Designing a minibinder against a DUF956 family protein

The target is a DUF956 family protein from Paratractidigestivibacter faecalis, possibly just one domain of it. The site combines a surface of strands and loops with a helical stretch near the target's C-terminus.

Target sequence: MAQAVTAAARGARPSFNSEVELETSANCLVNGFVPKPGTLYLGERGIEFRGDSTFAQRVAWDDVELVSCDIFRGHVRTMDVHTSLGDILTLTVDDDIEALRAMAAHVGRDKVENVNEVAPAEQPSGGLMSRLRSIFG

The starting design, a helical minibinder of 85 residues: SKEEAKEEIEVFIKFLEELVRLMKAAGDPQYRYAEEVIKFFKALLNPKDFKFPKPIRNLLEHLAEKFYKLYEKYKKEEEERKRKQ

This is the structural model for those sequences.
């Protein structure tokens, strides 16, 4: 007998966060390279990214070891969430400042860093990496 | 401007196409990830609906940096193979 799985899956999926503090559009990288558009949810339990029906990522705050951000001219361009299992969740977020604040409030500011602290790469070329280093180096 | 953004995306797509060629020559199955990125950015170039919001610009710049490192690696390997041939 075919199970009526579609109705149960649609209507009964448990929420990762029961109290969502931020909901914002975002993109997540699959395997570090392939973008998936979707929605980022930050809440009492942790970080949830929902792409299409086949892609979601969930990280509890206790499993976050580091949030490495590319902060440049008042924008958070990317957020790399490093997990206790060694995975990295890479996000580009619409409400980027709000997301950074929420993450810092949960993990502590000692677990948030700005990759541009050394020296800005004198602004990473800006023109799509100097037109991919003058048309493919 | 929208025209400049489209040009940057188009240049990035051409760059990824060259990288796919290099990755295939090197036997690296990760070329398939570059092909998916090409599809993603080609879809953004729809003339009616072209939008380039901040998160997409950030994504483009981030991926350009990551893929350029791979390109440098495989380009160097290709040049070494050619010298030995």
């Amino acid at each position: 007998m075919a199970q009526a799985v579609t109705a149960a899956a649609r209507g009964a999926r448990p929420s990762f966060n029961s109290e969502v503090e931020l909901e914002t559009s975002a993109n997540c990288l699959v395997n570090g390279f392939v973008p998936k558009p979707g929605t980022l949810y930050l809440g009492e339990r942790g970080i949830e990214f929902r792409g299409d029906s086949t892609f979601a990522q969930r990280v509890a705050w206790d499993d976050v070891e580091l949030v490495s951000c590319d902060i440049f001219r008042g924008h958070v361009r990317t957020m790399d969430v490093h997990t206790s299992l060694g995975d990295i969740l890479t996000l580009t977020v619409d409400d980027d400042i709000e997301a950074l604040r929420a993450m810092a409030a949960h993990v502590g500011r000692d677990k948030v860093e700005n990759v541009n602290e050394v020296a800005p790469a004198e602004q990473p070329s800006g023109g799509l990496m100097s037109r991919l280093r003058s048309i493919f180096g | 401007s929208k025209e400049e953004a489209k040009e940057e995306i188009e240049v990035f797509i051409k760059f990824l196409e060259e990288l796919v060629r290099l990755m295939k020559a090197a036997g690296d199955p990760q070329y398939r990830y570059a092909e998916e990125v090409i599809k993603f950015f080609k879809a953004l170039l729809n003339p009616k609906d072209f939008k380039f919001p901040k998160p997409i610009r950030n994504l483009l710049e981030h991926l350009a940096e990551k893929f350029y490192k791979l390109y440098e690696k495989y380009k160097k390997e290709e040049e070494e193979r050619k010298r030995k041939q």

All structures and effects on binding described here come from computer prediction, not laboratory testing. Each round makes substitutions in the parent, the best design so far, and is judged against it. Substitutions always refer to the binder.

Q: What does p.Asn58Thr/p.Phe67Tyr do to the starting design?

A: In binder helix 3, Asn58 rests against target Arg77 and Thr92, and Phe67 against target Phe33. The pair is predicted to be harmful. Tyr67 adds a hydrogen bond to the backbone of target Phe33, but Thr58 loses target Thr92. The shorter, branched threonine may fit less well, though neither substitution is tested alone.

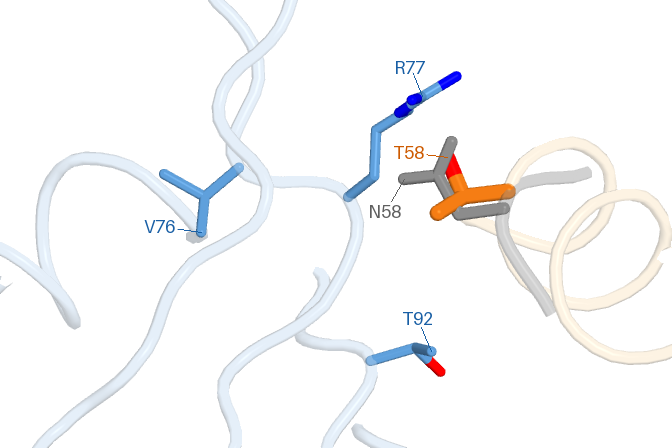
p.Asn58Thr near target Val76, Arg77 and Thr92, with the old side chain gray, the new one orange and target residues blue. Here and below, any dashes link polar atoms that lie close in one sampled model; the discussion ignores those that don't recur across predictions.

Q: How does p.Phe15Met fare?

A: Phe15, in binder helix 1, lies against target Leu132 and Phe136. The change is predicted to be helpful, and this design becomes the parent. Met15 keeps both partners, while binder Val11 gains target Leu132 and binder Glu7 moves its salt bridge from target Arg131 to Arg133. Flexible methionine may let the hydrophobic face of the target helix settle more comfortably than a rigid ring does.

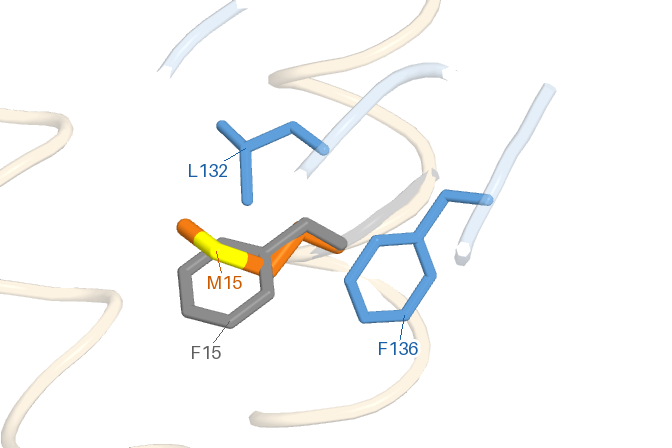
p.Phe15Met beside target Leu132 and Phe136.

Q: What happens with p.Tyr33Leu/p.Glu36Pro in helix 2?

A: Binder Tyr33 hydrogen-bonds to target Asn31 and touches target Phe33 and Val34; binder Glu36 also meets that valine. Together the substitutions are predicted to be harmful. Leu33 retains only target Phe33, and Pro36 stays against target Val34. Proline lacks the backbone NH that a helix needs, making it a plausible but unproven culprit.

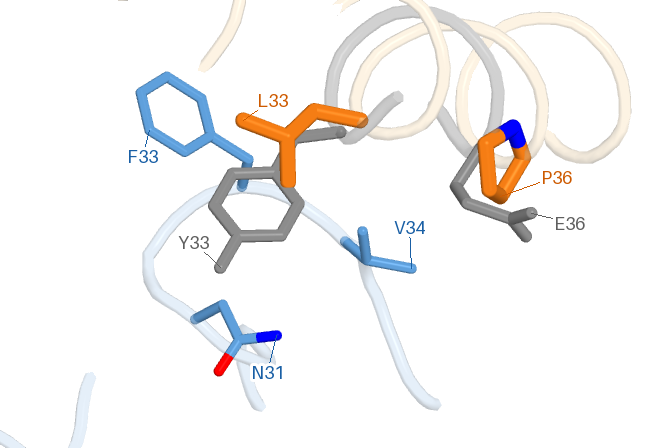
p.Tyr33Leu/p.Glu36Pro with target Asn31, Phe33 and Val34.

Q: And p.Glu7Trp?

A: Glu7, in binder helix 1, forms a salt bridge with target Arg133. The prediction is that tryptophan is harmful here. It leans on target Arg131 instead, and binder Val11 and Lys14 lose contacts with the same target helix. The bulky ring may push that helix out of position.

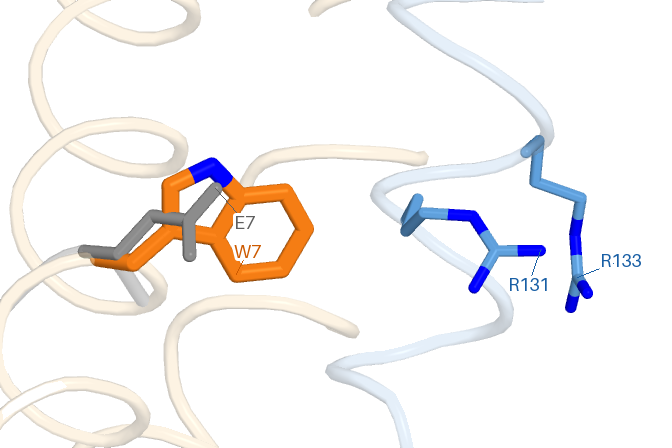
p.Glu7Trp near target Arg131 and Arg133.

Q: What comes of p.Tyr33Asp/p.Tyr68Phe?

A: Binder Tyr33 contacts target Asn31, Phe33 and Val34, while Tyr68 in helix 3 lies against target Leu128, Arg131, Leu132 and Ile135. This combination is predicted to be harmless, with no real gain, so the parent stays. Asp33 touches only target Val34, and Phe68 keeps the leucines and isoleucine. The ring at 68 seems to matter more than its hydroxyl.

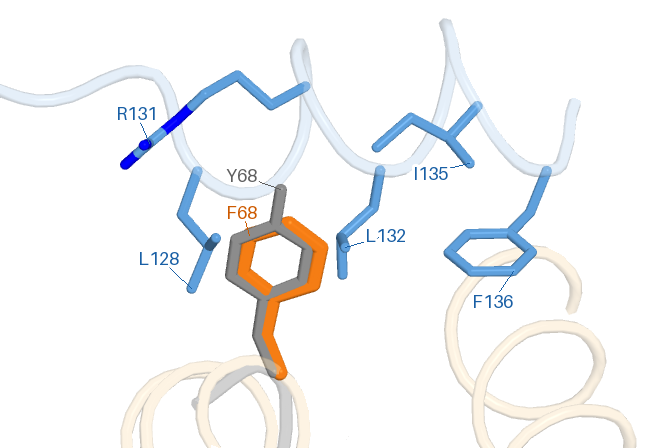
p.Tyr68Phe among target Leu128, Arg131, Leu132, Ile135 and Phe136.

Q: What about p.Tyr68Glu?

A: Binder Tyr68 covers a largely hydrophobic patch that includes target Leu128, Leu132 and Ile135. Replacing it with glutamate is predicted to be harmful. Glu68 reaches only target Leu128, and a charged group is probably a poor cover for this greasy surface.

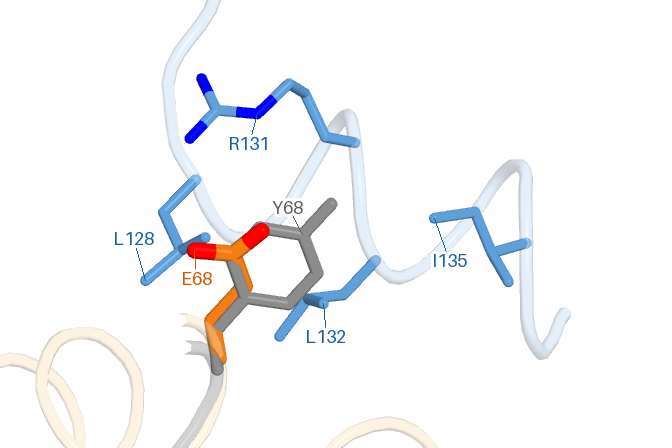
p.Tyr68Glu with target Leu128, Arg131, Leu132 and Ile135.

Q: How does p.Tyr33Met compare with the parent?

A: Binder Tyr33 spans target Asn31, Phe33 and Val34. Methionine is predicted to be harmless, leaving things about level, and is not kept. Met33 touches only target Phe33, while binder Val37 picks up target Val34. The tyrosine's hydrogen bond to target Asn31 appears dispensable.

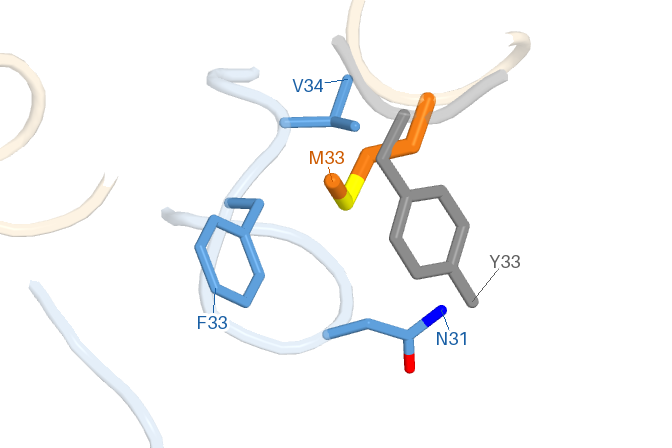
p.Tyr33Met beside target Asn31, Phe33 and Val34.

Q: What is the effect of p.Glu7Asp?

A: Binder Glu7 pairs with target Arg133. Shortening it is predicted to be harmless, though no improvement, and the parent stands. Asp7 only grazes the arginine, so this salt bridge probably contributes little, and the trouble with tryptophan more likely comes from bulk.

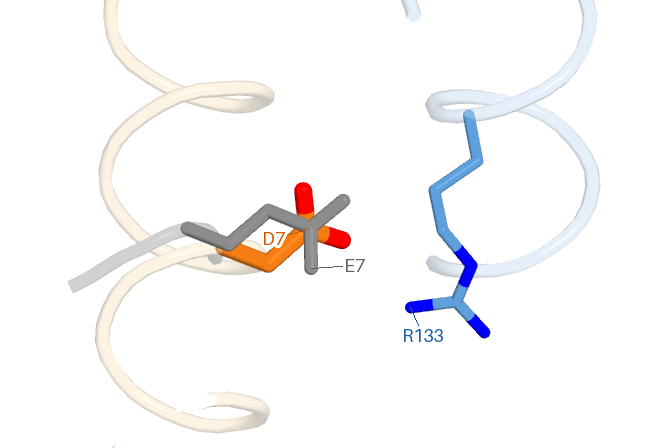
p.Glu7Asp near target Arg133.

Q: Where does p.Tyr33His/p.Leu63Phe lead?

A: Binder Tyr33 sits by target Asn31, Phe33 and Val34, and Leu63 in helix 3 nestles against target Leu29, Phe33 and Pro35. The result is predicted to be very harmful. His33 hydrogen-bonds to the backbone of target Gly32, Phe63 loses target Phe33, and binder Phe40, Leu59 and Leu70 each shed a contact. Since position 33 tolerates other residues, crowding by the ring at 63 is the likelier cause.

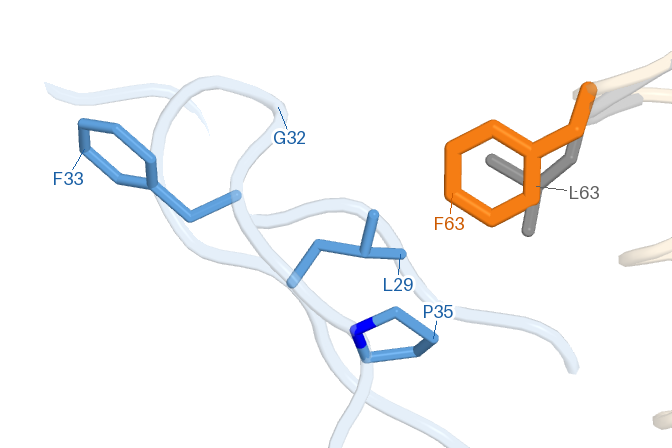
p.Leu63Phe among target Leu29, Gly32, Phe33 and Pro35.

Q: What follows from p.Phe40Tyr?

A: Phe40, in binder helix 2, lies against target Pro35 and Pro37. Adding a hydroxyl is predicted to be harmful. Tyr40 keeps both prolines and gains a hydrogen bond to target Asn27, so the contacts do not explain the result. Stripping water from the hydroxyl may cost more than the bond repays.

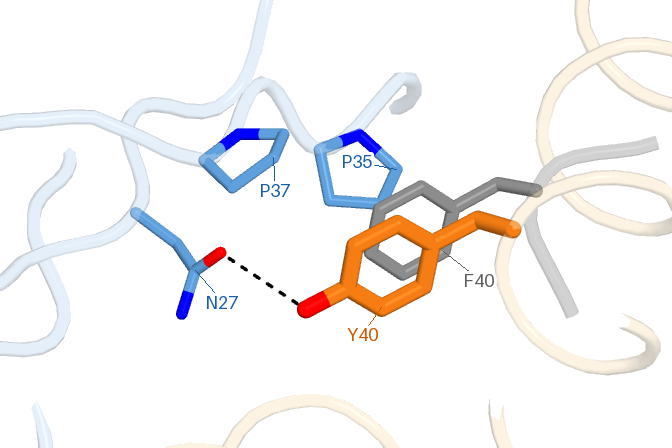
p.Phe40Tyr with target Asn27, Pro35 and Pro37.

Q: How does the design respond to p.Val11Arg/p.Tyr71Val?

A: Binder Val11 touches target Leu132 and Arg133, and binder Tyr71 rests on target Phe136. These substitutions are predicted to be severely harmful. Arg11 brings positive charge next to target Arg133, whose salt bridge with binder Glu7 disappears, and Val71 makes no lasting contact. Charge repulsion and lost aromatic packing could both contribute.

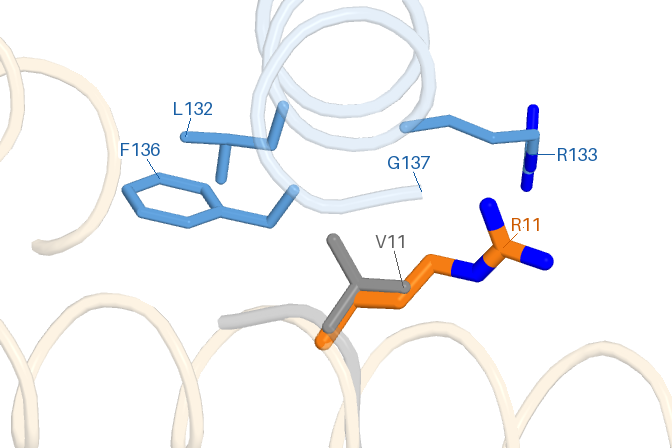
p.Val11Arg near target Leu132, Arg133, Phe136 and Gly137.

Q: What does p.Glu8His/p.Leu59Pro bring?

A: Binder Glu8 touches target Met129, while Leu59 in helix 3 sits among target Asn27, Leu29, Pro35 and Thr92. The predicted effect is harmful. His8 adds a hydrogen bond to target Arg133, but Pro59 merely brushes target Thr92, and binder Lys54 and Pro55 lose polar links to the target. Proline may both empty the leucine's niche and distort the helix.

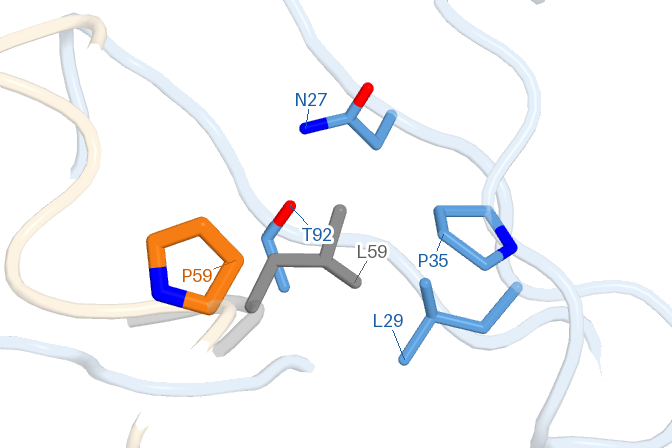
p.Leu59Pro with target Asn27, Leu29, Pro35 and Thr92.

Q: What about the charge reversal p.Glu72Arg?

A: Glu72, in binder helix 3, hardly reaches target Arg131. Arginine here is predicted to be harmful. It hydrogen-bonds to the backbone of target Gly137, while helix 1 loses contacts with target Met129 and Arg133. Extra positive charge may unsettle this arginine-bearing target helix.

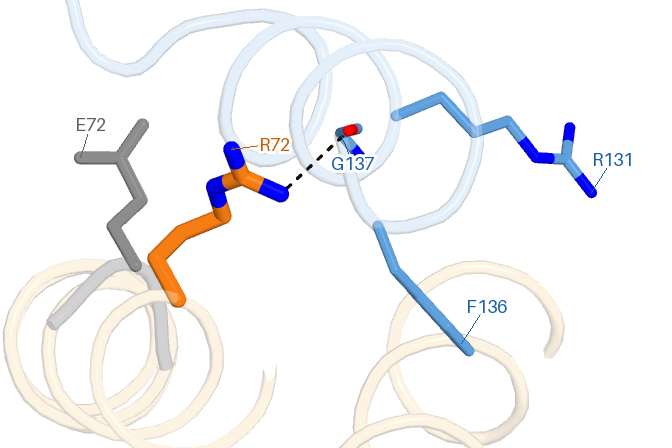
p.Glu72Arg near target Arg131, Phe136 and Gly137.

Q: How does p.Lys54Met/p.Tyr68Leu turn out?

A: Binder Lys54 touches target His75 and forms a salt bridge with target Asp96; binder Tyr68 covers target Leu128, Arg131, Leu132 and Ile135. Changing both is predicted to be harmful. Met54 has no stable partner, and Leu68 retains only target Arg131 and Leu132. Either the missing charge or the smaller hydrophobic cover could be responsible.

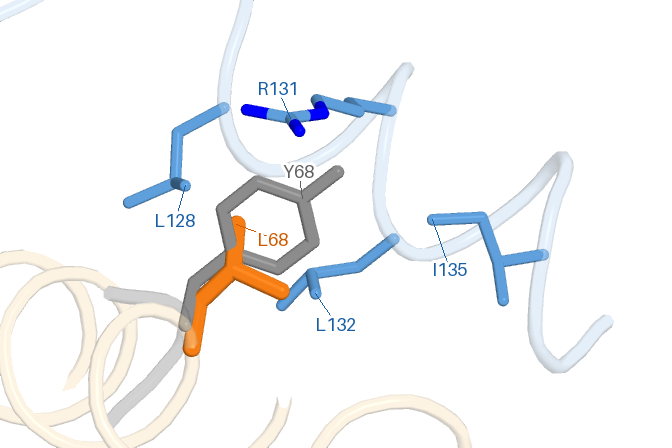
p.Tyr68Leu among target Leu128, Arg131, Leu132 and Ile135.

Q: What happens with p.Lys54Arg/p.Pro55Ser?

A: At the start of binder helix 3, Lys54 meets target His75 and Asp96. Pro55 lies along target Thr92, Val93 and Asp94, with a backbone hydrogen bond to the threonine. The pair is predicted to be helpful and joins Met15 in the new parent. Arg54 hydrogen-bonds to target His75, and Ser55 adds backbone and side-chain bonds to target Asp94. Binder Asn58 also gains bonds to target Asp96 and the backbone of target Val76. Richer hydrogen bonding probably suits this polar patch, though the credit cannot be divided between the substitutions.

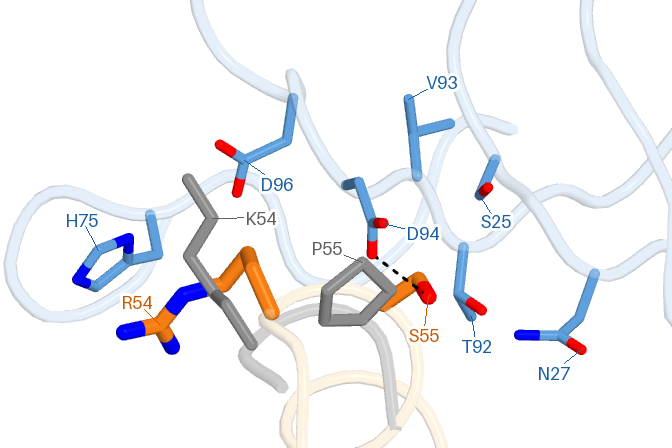
p.Lys54Arg/p.Pro55Ser with target His75, Thr92, Val93, Asp94 and Asp96.

Q: What does p.Leu63Asn do to this parent?

A: Binder Leu63 now rests on target Leu29. Asparagine is predicted to be strongly harmful. It scarcely touches target Leu29 and Phe33, and binder Glu7 and Glu8 lose their salt bridges to target Arg133. A small polar amide likely fills this hydrophobic spot poorly.

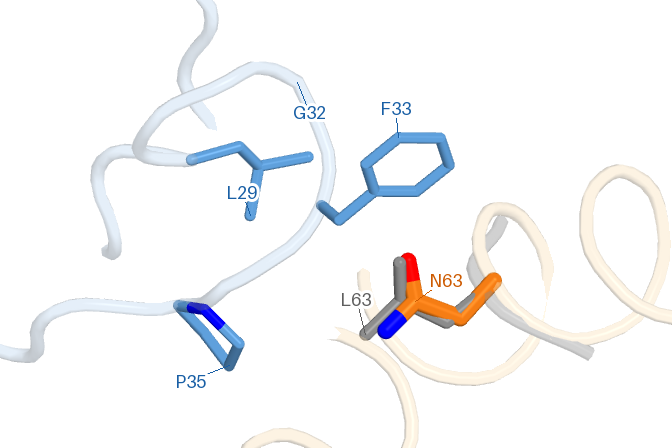
p.Leu63Asn beside target Leu29, Gly32, Phe33 and Pro35.

Q: And the combination p.Lys14Arg/p.Leu63Asn?

A: Binder Lys14 lies against target Phe136, and binder Leu63 against target Leu29. This too is predicted to be very harmful. Both new side chains make only glancing contact. Asn63 alone does comparable damage, so little can be inferred about Arg14.

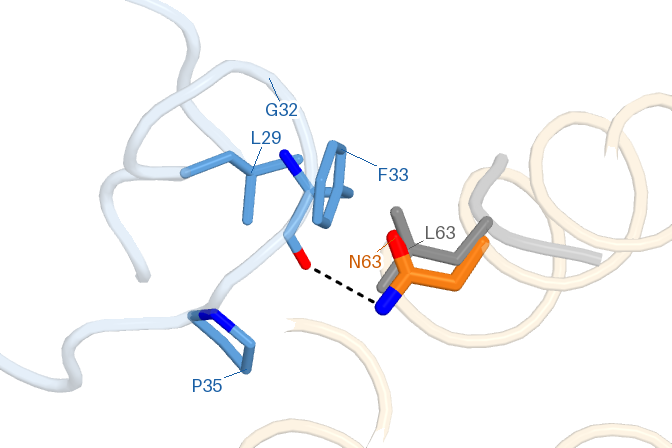
p.Leu63Asn near target Leu29, Gly32, Phe33 and Pro35.

Q: How does p.Tyr33Asp/p.Leu63Asn fare?

A: Binder Tyr33 contacts target Asn31, Phe33 and Val34, and binder Leu63 contacts target Leu29. The pair is predicted to be harmful, though less so than Asn63 alone. Asp33 hydrogen-bonds to target Asn31, Asn63 bonds to the backbone of target Phe33, and binder Val37 gains target Phe33 and Val34. This rearrangement may partly offset the missing leucine.

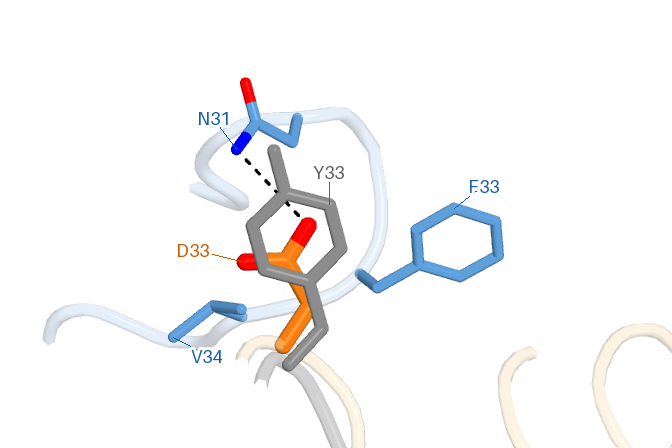
p.Tyr33Asp with target Asn31, Phe33 and Val34.

Q: Which design is best overall?

A: The design carrying p.Phe15Met/p.Lys54Arg/p.Pro55Ser is predicted to bind far better than the start, and its interface is modelled with confidence.

Its sequence: SKEEAKEEIEVFIKMLEELVRLMKAAGDPQYRYAEEVIKFFKALLNPKDFKFPRSIRNLLEHLAEKFYKLYEKYKKEEEERKRKQ

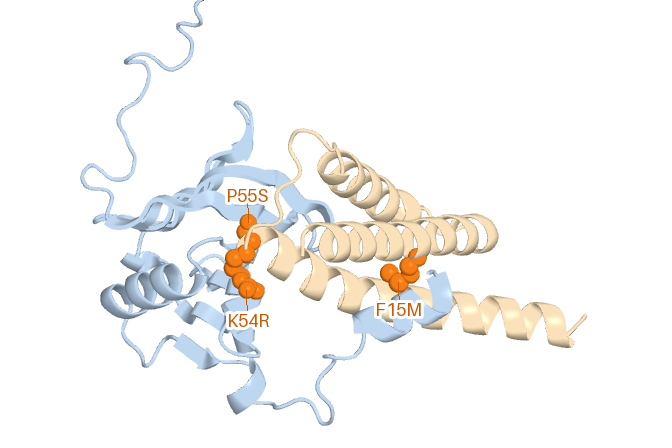
The whole final complex, with the target pale blue, the binder pale orange and side chains that differ from the start as orange spheres.

Q: What does this target want from a binder?

A: Around target Leu29, Phe33 and Pro35, the predictions favor well-fitted hydrophobic side chains: leucine at binder position 63 and phenylalanine at 40, probably with leucine at 59. Against the target's C-terminal helix they favor methionine at 15 and an aromatic ring at 68, with Val11 and Tyr71 worth retaining. By target His75, Asp94 and Asp96 they favor hydrogen-bond donors, namely Arg54 and Ser55 together, supported by Asn58.

Binder position 33 is forgiving, and position 7 accepts either acid. The predictions argue against polar residues at 63, glutamate at 68 and bulk at 7. Less certainly, they disfavor a ring at 63, proline within the helices and added positive charge near target Arg131 and Arg133. A new hydrogen bond alone does not ensure better predicted binding.